Fitting a Nanobody to a Small Winged-Helix Protein

A compact winged-helix domain poses a mixed chemical problem for a binder. Its surface sets greasy side chains such as leucine, isoleucine and valine close to charged ones such as arginine, aspartate and glutamate. A binder gains by covering the greasy patches and keeping water off them, but any charged or polar group it buries without a partner costs energy. The target here is a winged helix-turn-helix transcriptional regulator from Candidatus Borkfalkia, a member of a family best known for binding DNA. The sequence shown may be one domain of a longer protein.

Target sequence: MRAIRLESMQNLHVAELNVLVILIDRLGTESKRLDYAELAEELGYSRNTIKYNIDKLAEAGLISKAGGKLTVIQDIFVEMPTG

The binder is a nanobody, a single antibody domain that usually meets its target through three variable loops, CDR1, CDR2 and CDR3. Residues in both chains are numbered sequentially along the sequences shown, not by an antibody scheme.

Starting nanobody: QVQLVESGGGLVQAGGSLRLSCAVSGRTSSIYSMGWFRQAPGKEREFVAGISWSGSLAYVADSAKGRFTISRDNAKNSVYLQMDSLKPEDTALYYCAARLRGGIGPLFGPSGYDYWGQGTQVTVSS

Co-folded model of the target and the binder:
Amino acid sequence: MRAIRLESMQNLHVAELNVLVILIDRLGTESKRLDYAELAEELGYSRNTIKYNIDKLAEAGLISKAGGKLTVIQDIFVEMPTG
Amino acid sequence: QVQLVESGGGLVQAGGSLRLSCAVSGRTSSIYSMGWFRQAPGKEREFVAGISWSGSLAYVADSAKGRFTISRDNAKNSVYLQMDSLKPEDTALYYCAARLRGGIGPLFGPSGYDYWGQGTQVTVSS
Repeated sequence: MRAIRLESMQNLHVAELNVLVILIDRLGTESKRLDYAELAEELGYSRNTIKYNIDKLAEAGLISKAGGKLTVIQDIFVEMPTG
Repeated sequence: QVQLVESGGGLVQAGGSLRLSCAVSGRTSSIYSMGWFRQAPGKEREFVAGISWSGSLAYVADSAKGRFTISRDNAKNSVYLQMDSLKPEDTALYYCAARLRGGIGPLFGPSGYDYWGQGTQVTVSS
């Protein structure tokens, strides 16, 4: 099981952080297309808010966008023992 | 509606361990994620650890790093907080909380969570 440390995320706005967390949950270490409308429903945002925050995360170097696929940059993960 | 009931709190000496449990019932299909929070006397309720409802991703506070592990048992609809290497400053009332799909607010703050248990007391003696 992977874990995210809060200190690694302290420079993010709340929406950016919430979006980053759901991306990590859905993507793991894979590169995939994700349905922005589905993400919006999960987080209580509009689809445009999801797109905006994904773009911000990409500008910050926390995710990459290529060929319609999203990938989380791995150096933000911490390994946690499975319980 | 979602109902949350914590258990497993108690009195333990410093360096000891406790395992907190949160029994989750009701409309569990509406849950996006679960969290553990704590509140010491005179302090605000603070985030300790959270887990996606799938159980695949945890997110932890610095105070819990290396000492606390959050996990989920899908078969029992239960969430656990394993607390090791306990310190007197871990003394607090511990709450289980659920964030619903479509919920708003921060994942790492109490305003991001929609349902709460009554809490279970953890007291760590020196």

Every structure here is a computed model, and every verdict on binding is inferred from such models; nothing has been measured. Each variant below is compared with the parent, the best design so far. The first parent is the starting nanobody, for which the prediction settles on no reliable placement against the target, so its contacts cannot be listed with any trust.

The first variant carries tyrosine in place of Ser52 and isoleucine in place of Leu57, both in CDR2, and asparagine in place of Arg99 in CDR3. Together these replacements appear to impair predicted binding to the target, and the parent stays. Tyrosine adds an aromatic ring, isoleucine only reshapes a greasy side chain, and asparagine removes a positive charge. Neither design is placed reliably, so the contacts do not say which change matters.

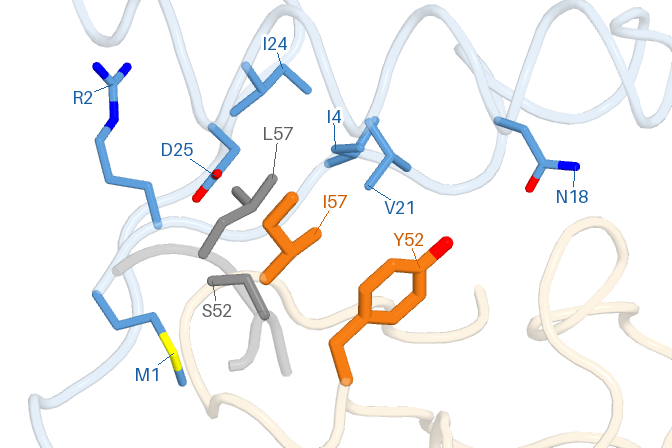
Isoleucine in place of Leu57 and tyrosine in place of Ser52, with the old side chains gray, the new ones orange and the target's residues, including Arg2, Ile4, Val21 and Asp25, blue. These views use one predicted model apiece and draw its polar contacts as dashes; the text goes by what most predictions agree on, which may be fewer bonds.

The next variant has histidine in place of Tyr59 in CDR2, with histidine in place of Gly103 and tryptophan in place of Phe108 in CDR3. Predicted affinity for the target worsens, and the parent is kept. The set trades one aromatic ring for a more polar one, puts a side chain where there was none, and enlarges another ring. With no dependable pose before or after, the loss cannot be assigned to any one of them.

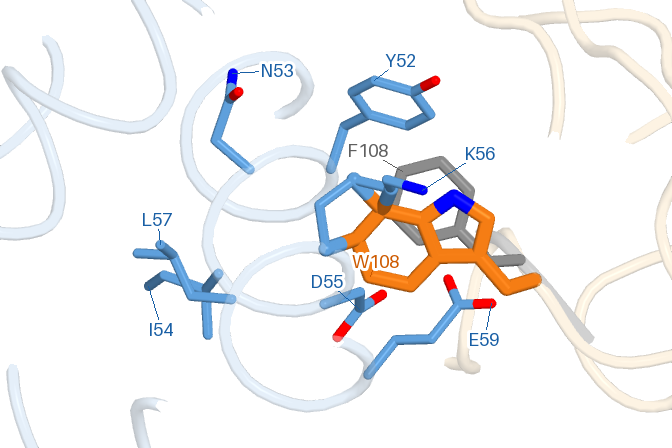
Tryptophan in place of Phe108, with the old binder laid onto the new pose and the target's Tyr52, Asn53, Ile54, Asp55, Lys56, Leu57 and Glu59 drawn.

A single replacement follows: isoleucine in place of Leu107, in CDR3. Given this change, the variant is expected to fall short of the parent in binding the target, so leucine remains. The two side chains have the same atoms and nearly the same greasiness, differing only in where they branch. The uncertain placement offers no explanation for the result.

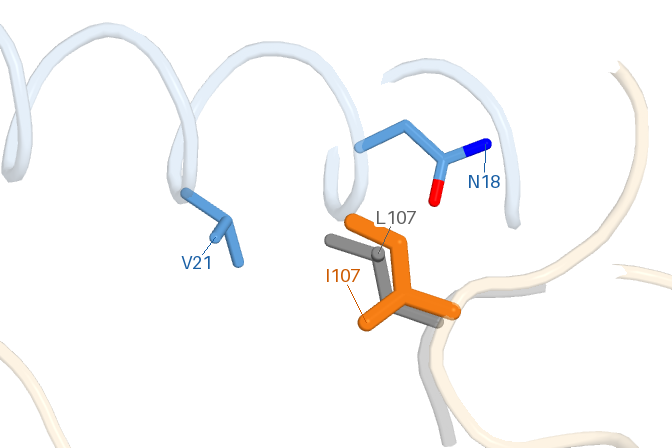
Isoleucine in place of Leu107, with the target's Asn18 and Val21 drawn.

Tyrosine in place of Arg101, also in CDR3, is in summary a predicted setback, and the arginine stays in the parent. The replacement gives up a positive charge and gains an aromatic ring that can still form hydrogen bonds. Whether the arginine meets an acidic partner on the target cannot be told, because neither model fixes the loop's position with confidence.

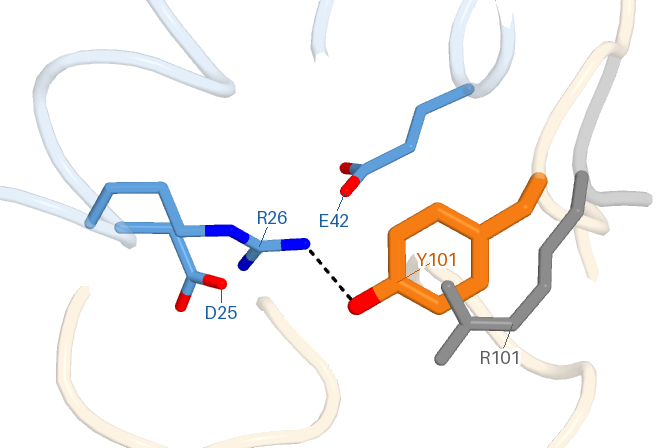
Tyrosine in place of Arg101, with the target's Asp25, Arg26 and Glu42 drawn.

Once serine is in place of the same Arg101, affinity is predicted to be lower, and the parent is again unchanged. Serine is small and polar, so both the charge and the reach of arginine are gone. Loss of the charge is common to this variant and the tyrosine one and may contribute, but no trustworthy contact supports the idea.

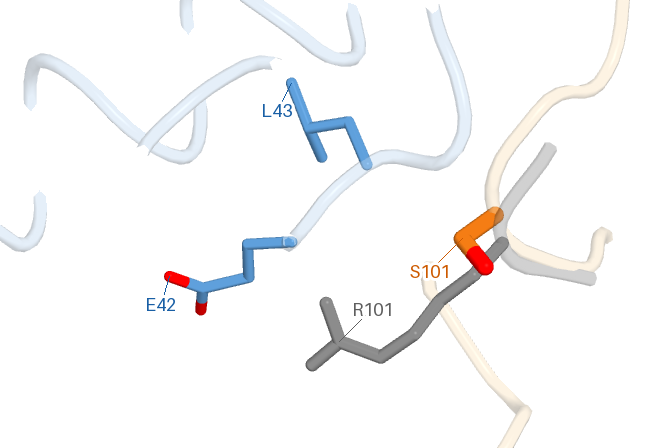
Serine in place of Arg101, with the old binder laid onto the new pose and the target's Glu42 and Leu43 drawn.

The variant with valine in place of Phe108, in CDR3, loses predicted affinity, and phenylalanine is retained. Valine is still greasy, but it is much smaller and has no ring, so it can cover less surface. That may matter here, although the parent's phenylalanine has no reliably modelled partner.

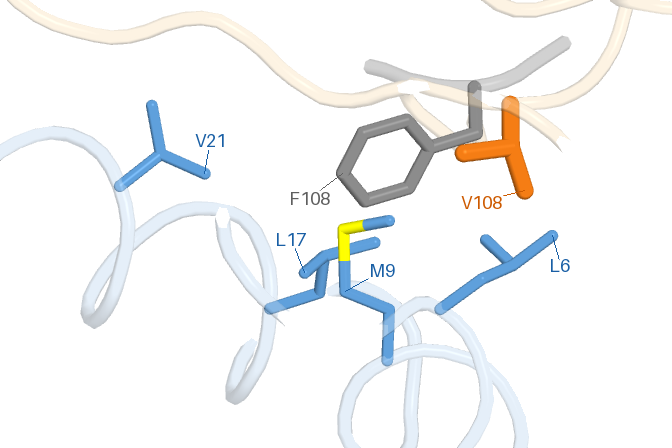
Valine in place of Phe108, with the target's Leu6, Met9, Leu17 and Val21 drawn.

Aspartate in place of Leu57, in CDR2, appears to impair predicted binding to the target, and the parent keeps its leucine. A greasy side chain becomes a negatively charged one of smaller size. Such a charge is costly to bury without a partner, which is a plausible reason for the loss, but the models place neither side chain securely.

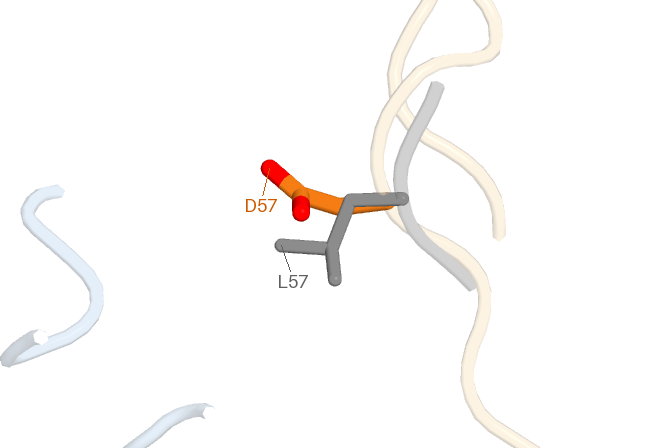
Aspartate in place of Leu57, with the old binder laid onto the new pose and no target residue close enough to be drawn.

The next variant combines leucine in place of Ser52 and glutamine in place of Gly55, both in CDR2, with tyrosine in place of Arg101 in CDR3. Predicted affinity for the target improves by a large margin, and this variant becomes the parent. The binder now has a confident placement. Leu52 rests against the target's Val21, a greasy pair, while Gln55 hydrogen-bonds to the target's Arg2 and lies against its Asp25. Tyr101 makes no lasting contact with the target. The CDR2 contacts suggest a match of greasy with greasy and polar with polar, but the replacements arrive together and the credit cannot be divided.

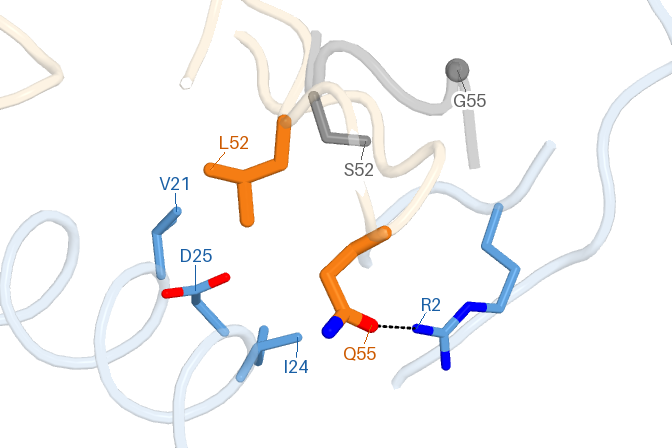
Glutamine in place of Gly55 and leucine in place of Ser52, with the old binder laid onto the new pose and the target's Arg2, Val21, Ile24 and Asp25 drawn.

From this new parent, a variant takes aspartate in place of Leu52, histidine in place of Gln55 and aspartate in place of Gly105. It is expected to fall far short of the parent in binding the target, and none of the three is kept. In the parent, Leu52 touches Val21, Gln55 engages Arg2 and Asp25, and Gly105 in CDR3 shares a backbone-to-backbone hydrogen bond with the target's Glu42. The variant has no dependable pose in which to find these contacts. Added negative charge near Asp25 and Glu42 would be expected to repel, though the variant cannot show which replacement does the harm.

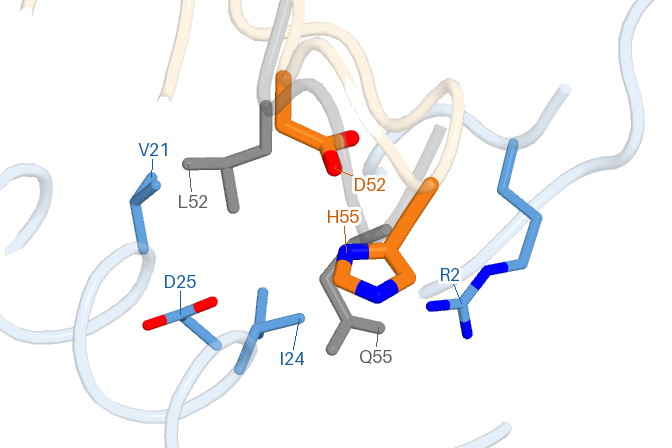
Histidine in place of Gln55 and aspartate in place of Leu52, with the variant laid onto the earlier design's pose and the target's Arg2, Val21, Ile24 and Asp25 drawn.

Threonine in place of Leu52, tested alone, is in summary a large predicted setback, and leucine stays. The parent's Leu52 covers Val21; with threonine, the prediction no longer settles on a placement. Threonine is smaller and carries a polar hydroxyl, so it is probably a poorer partner for a greasy valine.

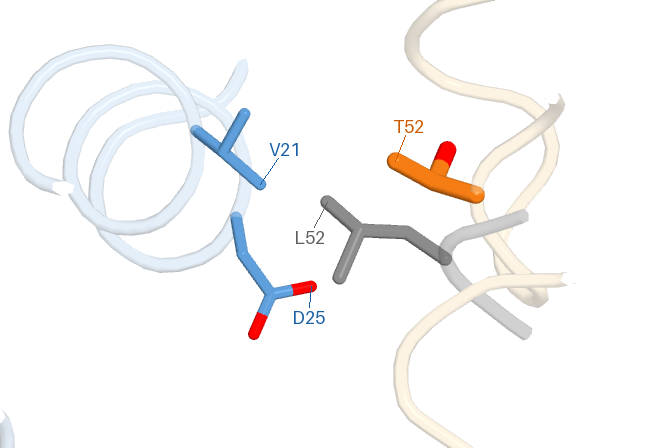
Threonine in place of Leu52, with the target's Val21 and Asp25 drawn.

Once glycine is in place of Gln55, affinity is predicted to be much lower, and the parent keeps glutamine. Gln55 bonds to Arg2 and lies along Asp25, whereas Gly55 manages only a marginal touch on the target's Met1. Neighbors shift too: Leu52 loses Val21, and Ser56 loses both its contact with Met1 and its backbone pairing with Arg2, while Ala58 gains a contact with Met1. Glycine has no side chain to replace what glutamine offers, which likely explains part of the loss.

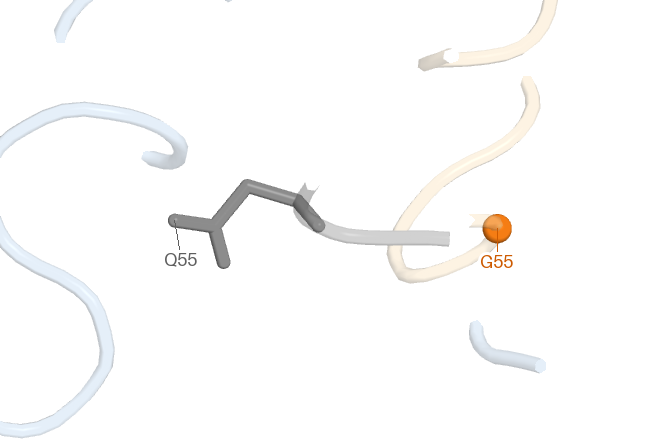
Glycine in place of Gln55, with the old binder laid onto the new pose and no target residue close enough to be drawn.

The variant with isoleucine in place of Leu107 gains predicted affinity and becomes the parent. The same replacement fared worse in the starting nanobody, so its effect depends on the surrounding sequence. Both side chains lie against the target's Val21 and Ile22, and in both cases the residue's backbone hydrogen-bonds to Asn18. The listed contacts are the same, so they do not explain the gain.

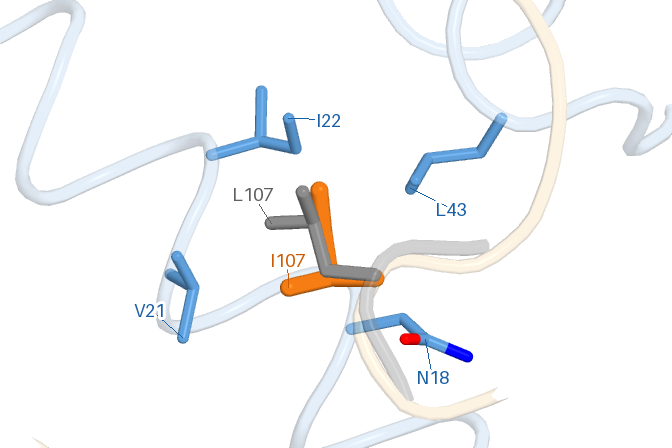
Isoleucine in place of Leu107, with the target's Asn18, Val21, Ile22 and Leu43 drawn.

Phenylalanine in place of Tyr59, in CDR2, appears to impair predicted binding to the target severely, and tyrosine remains in the parent. The replacement removes only a hydroxyl group and keeps the aromatic ring. In the parent that ring sits against the target's Met9 and Val21; in the variant the confident placement is gone. The hydroxyl evidently matters to the prediction, but no recorded contact of Tyr59 shows why.

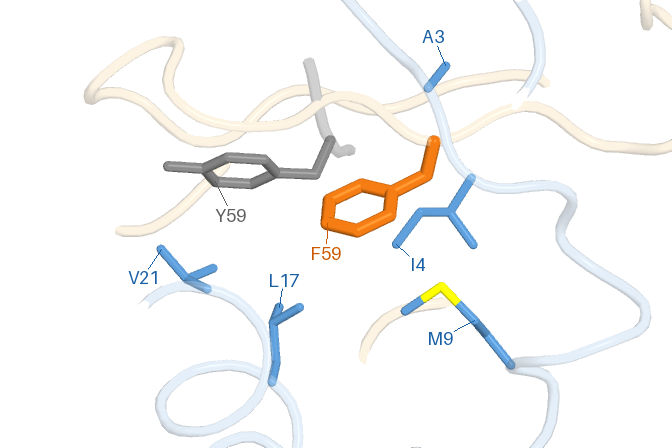
Phenylalanine in place of Tyr59, with the target's Ala3, Ile4, Met9, Leu17 and Val21 drawn.

With valine in place of Phe108, predicted affinity for the target is about the same, and the parent, with its phenylalanine, is carried on. Phe108 lies over Met9, Val14, Leu17, Asn18 and Val21. The smaller Val108 reaches only Leu17 and Asn18, though its backbone keeps the hydrogen bond to Asn18. Elsewhere, the side chains of Gln55 and Lys65 gain hydrogen bonds to the backbone of Ile24 and Met9, and Lys65 also lies against Met9. Tyr32 leaves Ile22, and Ser54 loses its bond to Asp25. The new contacts may offset the lost greasy cover.

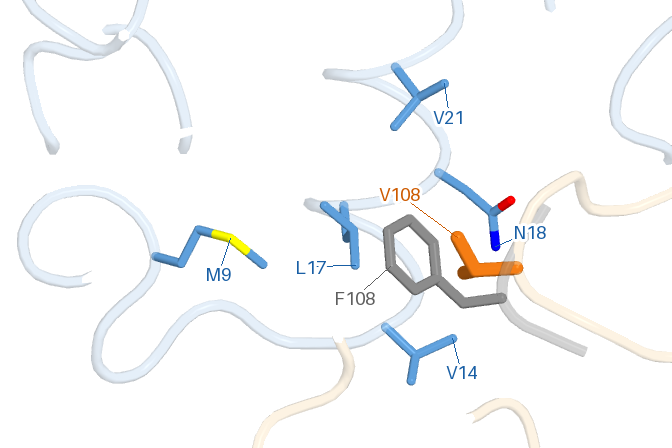
Valine in place of Phe108, with the target's Met9, Val14, Leu17, Asn18 and Val21 drawn.

Given valine in place of Leu57, the variant is expected to surpass the parent in binding the target, and it becomes the new parent. Leu57 spreads over the target's Arg2, Ala3, Ile4, Ile24 and Phe77, while Val57 keeps only Ile4 and Phe77. Around it, Tyr32 exchanges Ile22 for a hydrogen bond to Glu42, Leu52 adds Ile24, Tyr59 adds Ile4, and Gln55 gives up its bond to Arg2. One reading is that the smaller side chain still covers the greasy core and lets its neighbors settle closer.

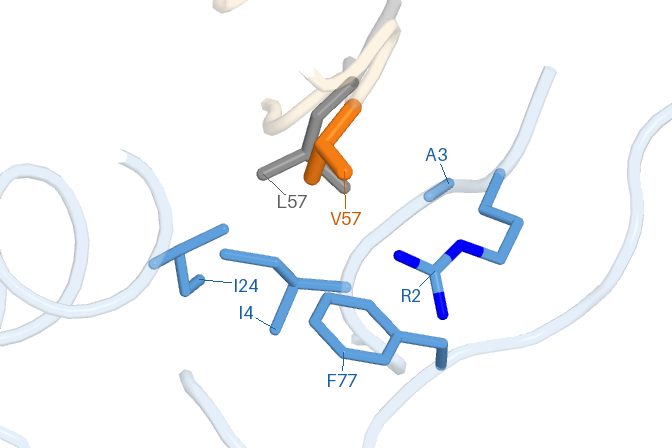
Valine in place of Leu57, with the target's Arg2, Ala3, Ile4, Ile24 and Phe77 drawn.

Lysine in place of Ser56, methionine in place of Ala58 and leucine in place of Tyr59, all in CDR2, are in summary a large predicted setback, and the parent stands. There, Ser56 and Ala58 pair through their backbones with Arg2, and Ala58 also with Ile4, both in a target strand. Ala58 touches Ala3, and Tyr59 covers Ile4, Met9 and Val21. No reliable placement survives in the variant. Larger side chains at 56 and 58 may crowd this pairing, but Tyr59 changes as well, so the cause stays open.

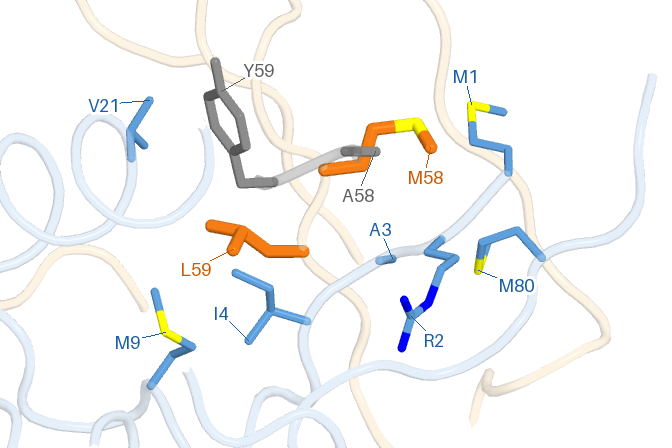
Methionine in place of Ala58 and leucine in place of Tyr59, with target residues including Arg2, Ala3, Ile4, Met9 and Val21 drawn.

Once leucine is in place of Gln55, methionine in place of Ser56 and leucine in place of Phe108, affinity is predicted to be much lower, and the parent is unchanged. In the parent, Gln55 lies against Ile24, Ser56 pairs with the backbone of Arg2, and Phe108 covers Met9, Leu17, Asn18 and Val21 while its backbone bonds to Asn18. The variant is not placed confidently. All three replacements are greasy, so greasiness alone does not secure this interface; which of them costs most is unknown.

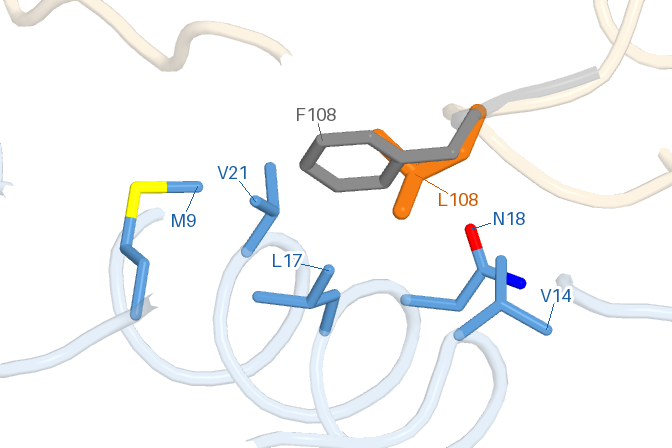
Leucine in place of Phe108, with the variant laid onto the earlier design's pose and the target's Met9, Val14, Leu17, Asn18 and Val21 drawn.

The variant with leucine in place of Ile51 and alanine in place of Leu52, in CDR2, and arginine in place of Ile104, in CDR3, loses much predicted affinity, and the parent is kept. Leu51 still touches Met1, as Ile51 does. Ala52 loses the parent's hold on Val21, Ile24 and Asp25. Arg104 forms a salt bridge with Glu41, where Ile104 only grazes Glu41, Glu42 and Gly44, and Arg99 gains one with Glu42. Tyr32 also picks up Ile22, and Val57 picks up Ile24. The added charge pairs evidently do not make up the deficit, and the small Ala52 may be part of it.

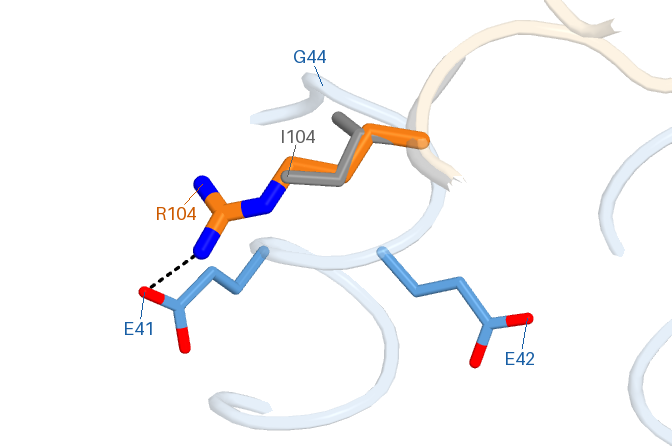
Arginine in place of Ile104, with the target's Glu41, Glu42 and Gly44 drawn.

Leucine in place of Gly105, in CDR3, appears to impair predicted binding to the target by a wide margin, and glycine stays. Gly105 pairs through its backbone with Glu42, and in the variant this contact is no longer reliably modelled. A bulky side chain where glycine has none may keep the two backbones apart.

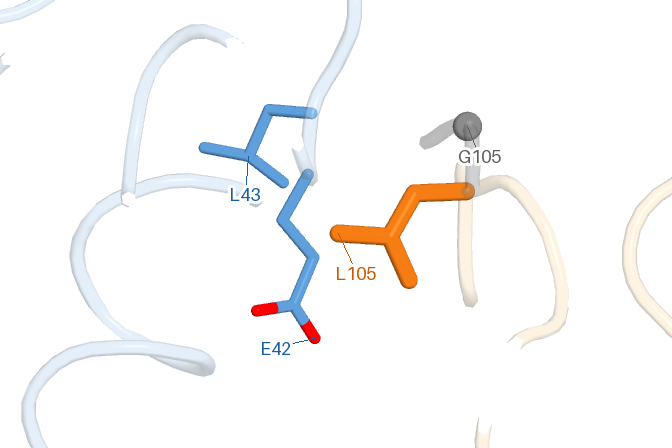
Leucine in place of Gly105, with the target's Glu42 and Leu43 drawn.

The best design overall is therefore the last parent. It differs from the starting nanobody by leucine at 52, glutamine at 55, valine at 57, tyrosine at 101 and isoleucine at 107, and it is predicted to bind far better.

Final nanobody: QVQLVESGGGLVQAGGSLRLSCAVSGRTSSIYSMGWFRQAPGKEREFVAGILWSQSVAYVADSAKGRFTISRDNAKNSVYLQMDSLKPEDTALYYCAARLYGGIGPIFGPSGYDYWGQGTQVTVSS

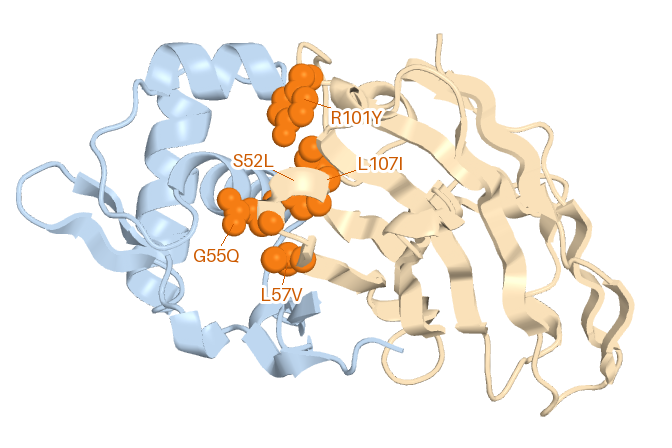
The whole final complex, with the target pale blue, the binder pale orange and the side chains that differ from the start shown as orange spheres.

What the predictions favor for this target is a CDR2 that runs along its first strand and the nearby helices, with CDR3 closing over the helices. Position 52 calls for a greasy side chain of leucine's size, to cover Val21 and Ile24; threonine alone fares much worse, and aspartate and alanine fail in company. Position 55 suits glutamine, long and polar. Glycine alone is a large loss there, while histidine and leucine are tested only alongside other changes. Position 57 favors compact, greasy valine against Ile4 and Phe77. Position 59 wants tyrosine with its hydroxyl intact, for reasons the contacts leave unexplained.

Backbone pairing matters as well. Ser56 and Ala58 pair with the strand at Arg2 and Ile4, and larger side chains there are suspect, though never tested alone. Gly105 pairs with Glu42 and is best left as glycine. In CDR3, isoleucine at 107 is preferred once CDR2 is in place, and position 108 accepts phenylalanine or valine about equally in that setting. Around this core, Tyr32, Ser54, Lys65 and Arg99 supply polar contacts to Asp25, Glu42 and Gln10. Position 101 remains unclear, since tyrosine there is unfavorable alone but part of the successful combination.

The things to avoid, on these predictions, are a small or polar residue at 52, a missing side chain at 55, added bulk at 105, and reliance on new salt bridges to repay lost greasy contact.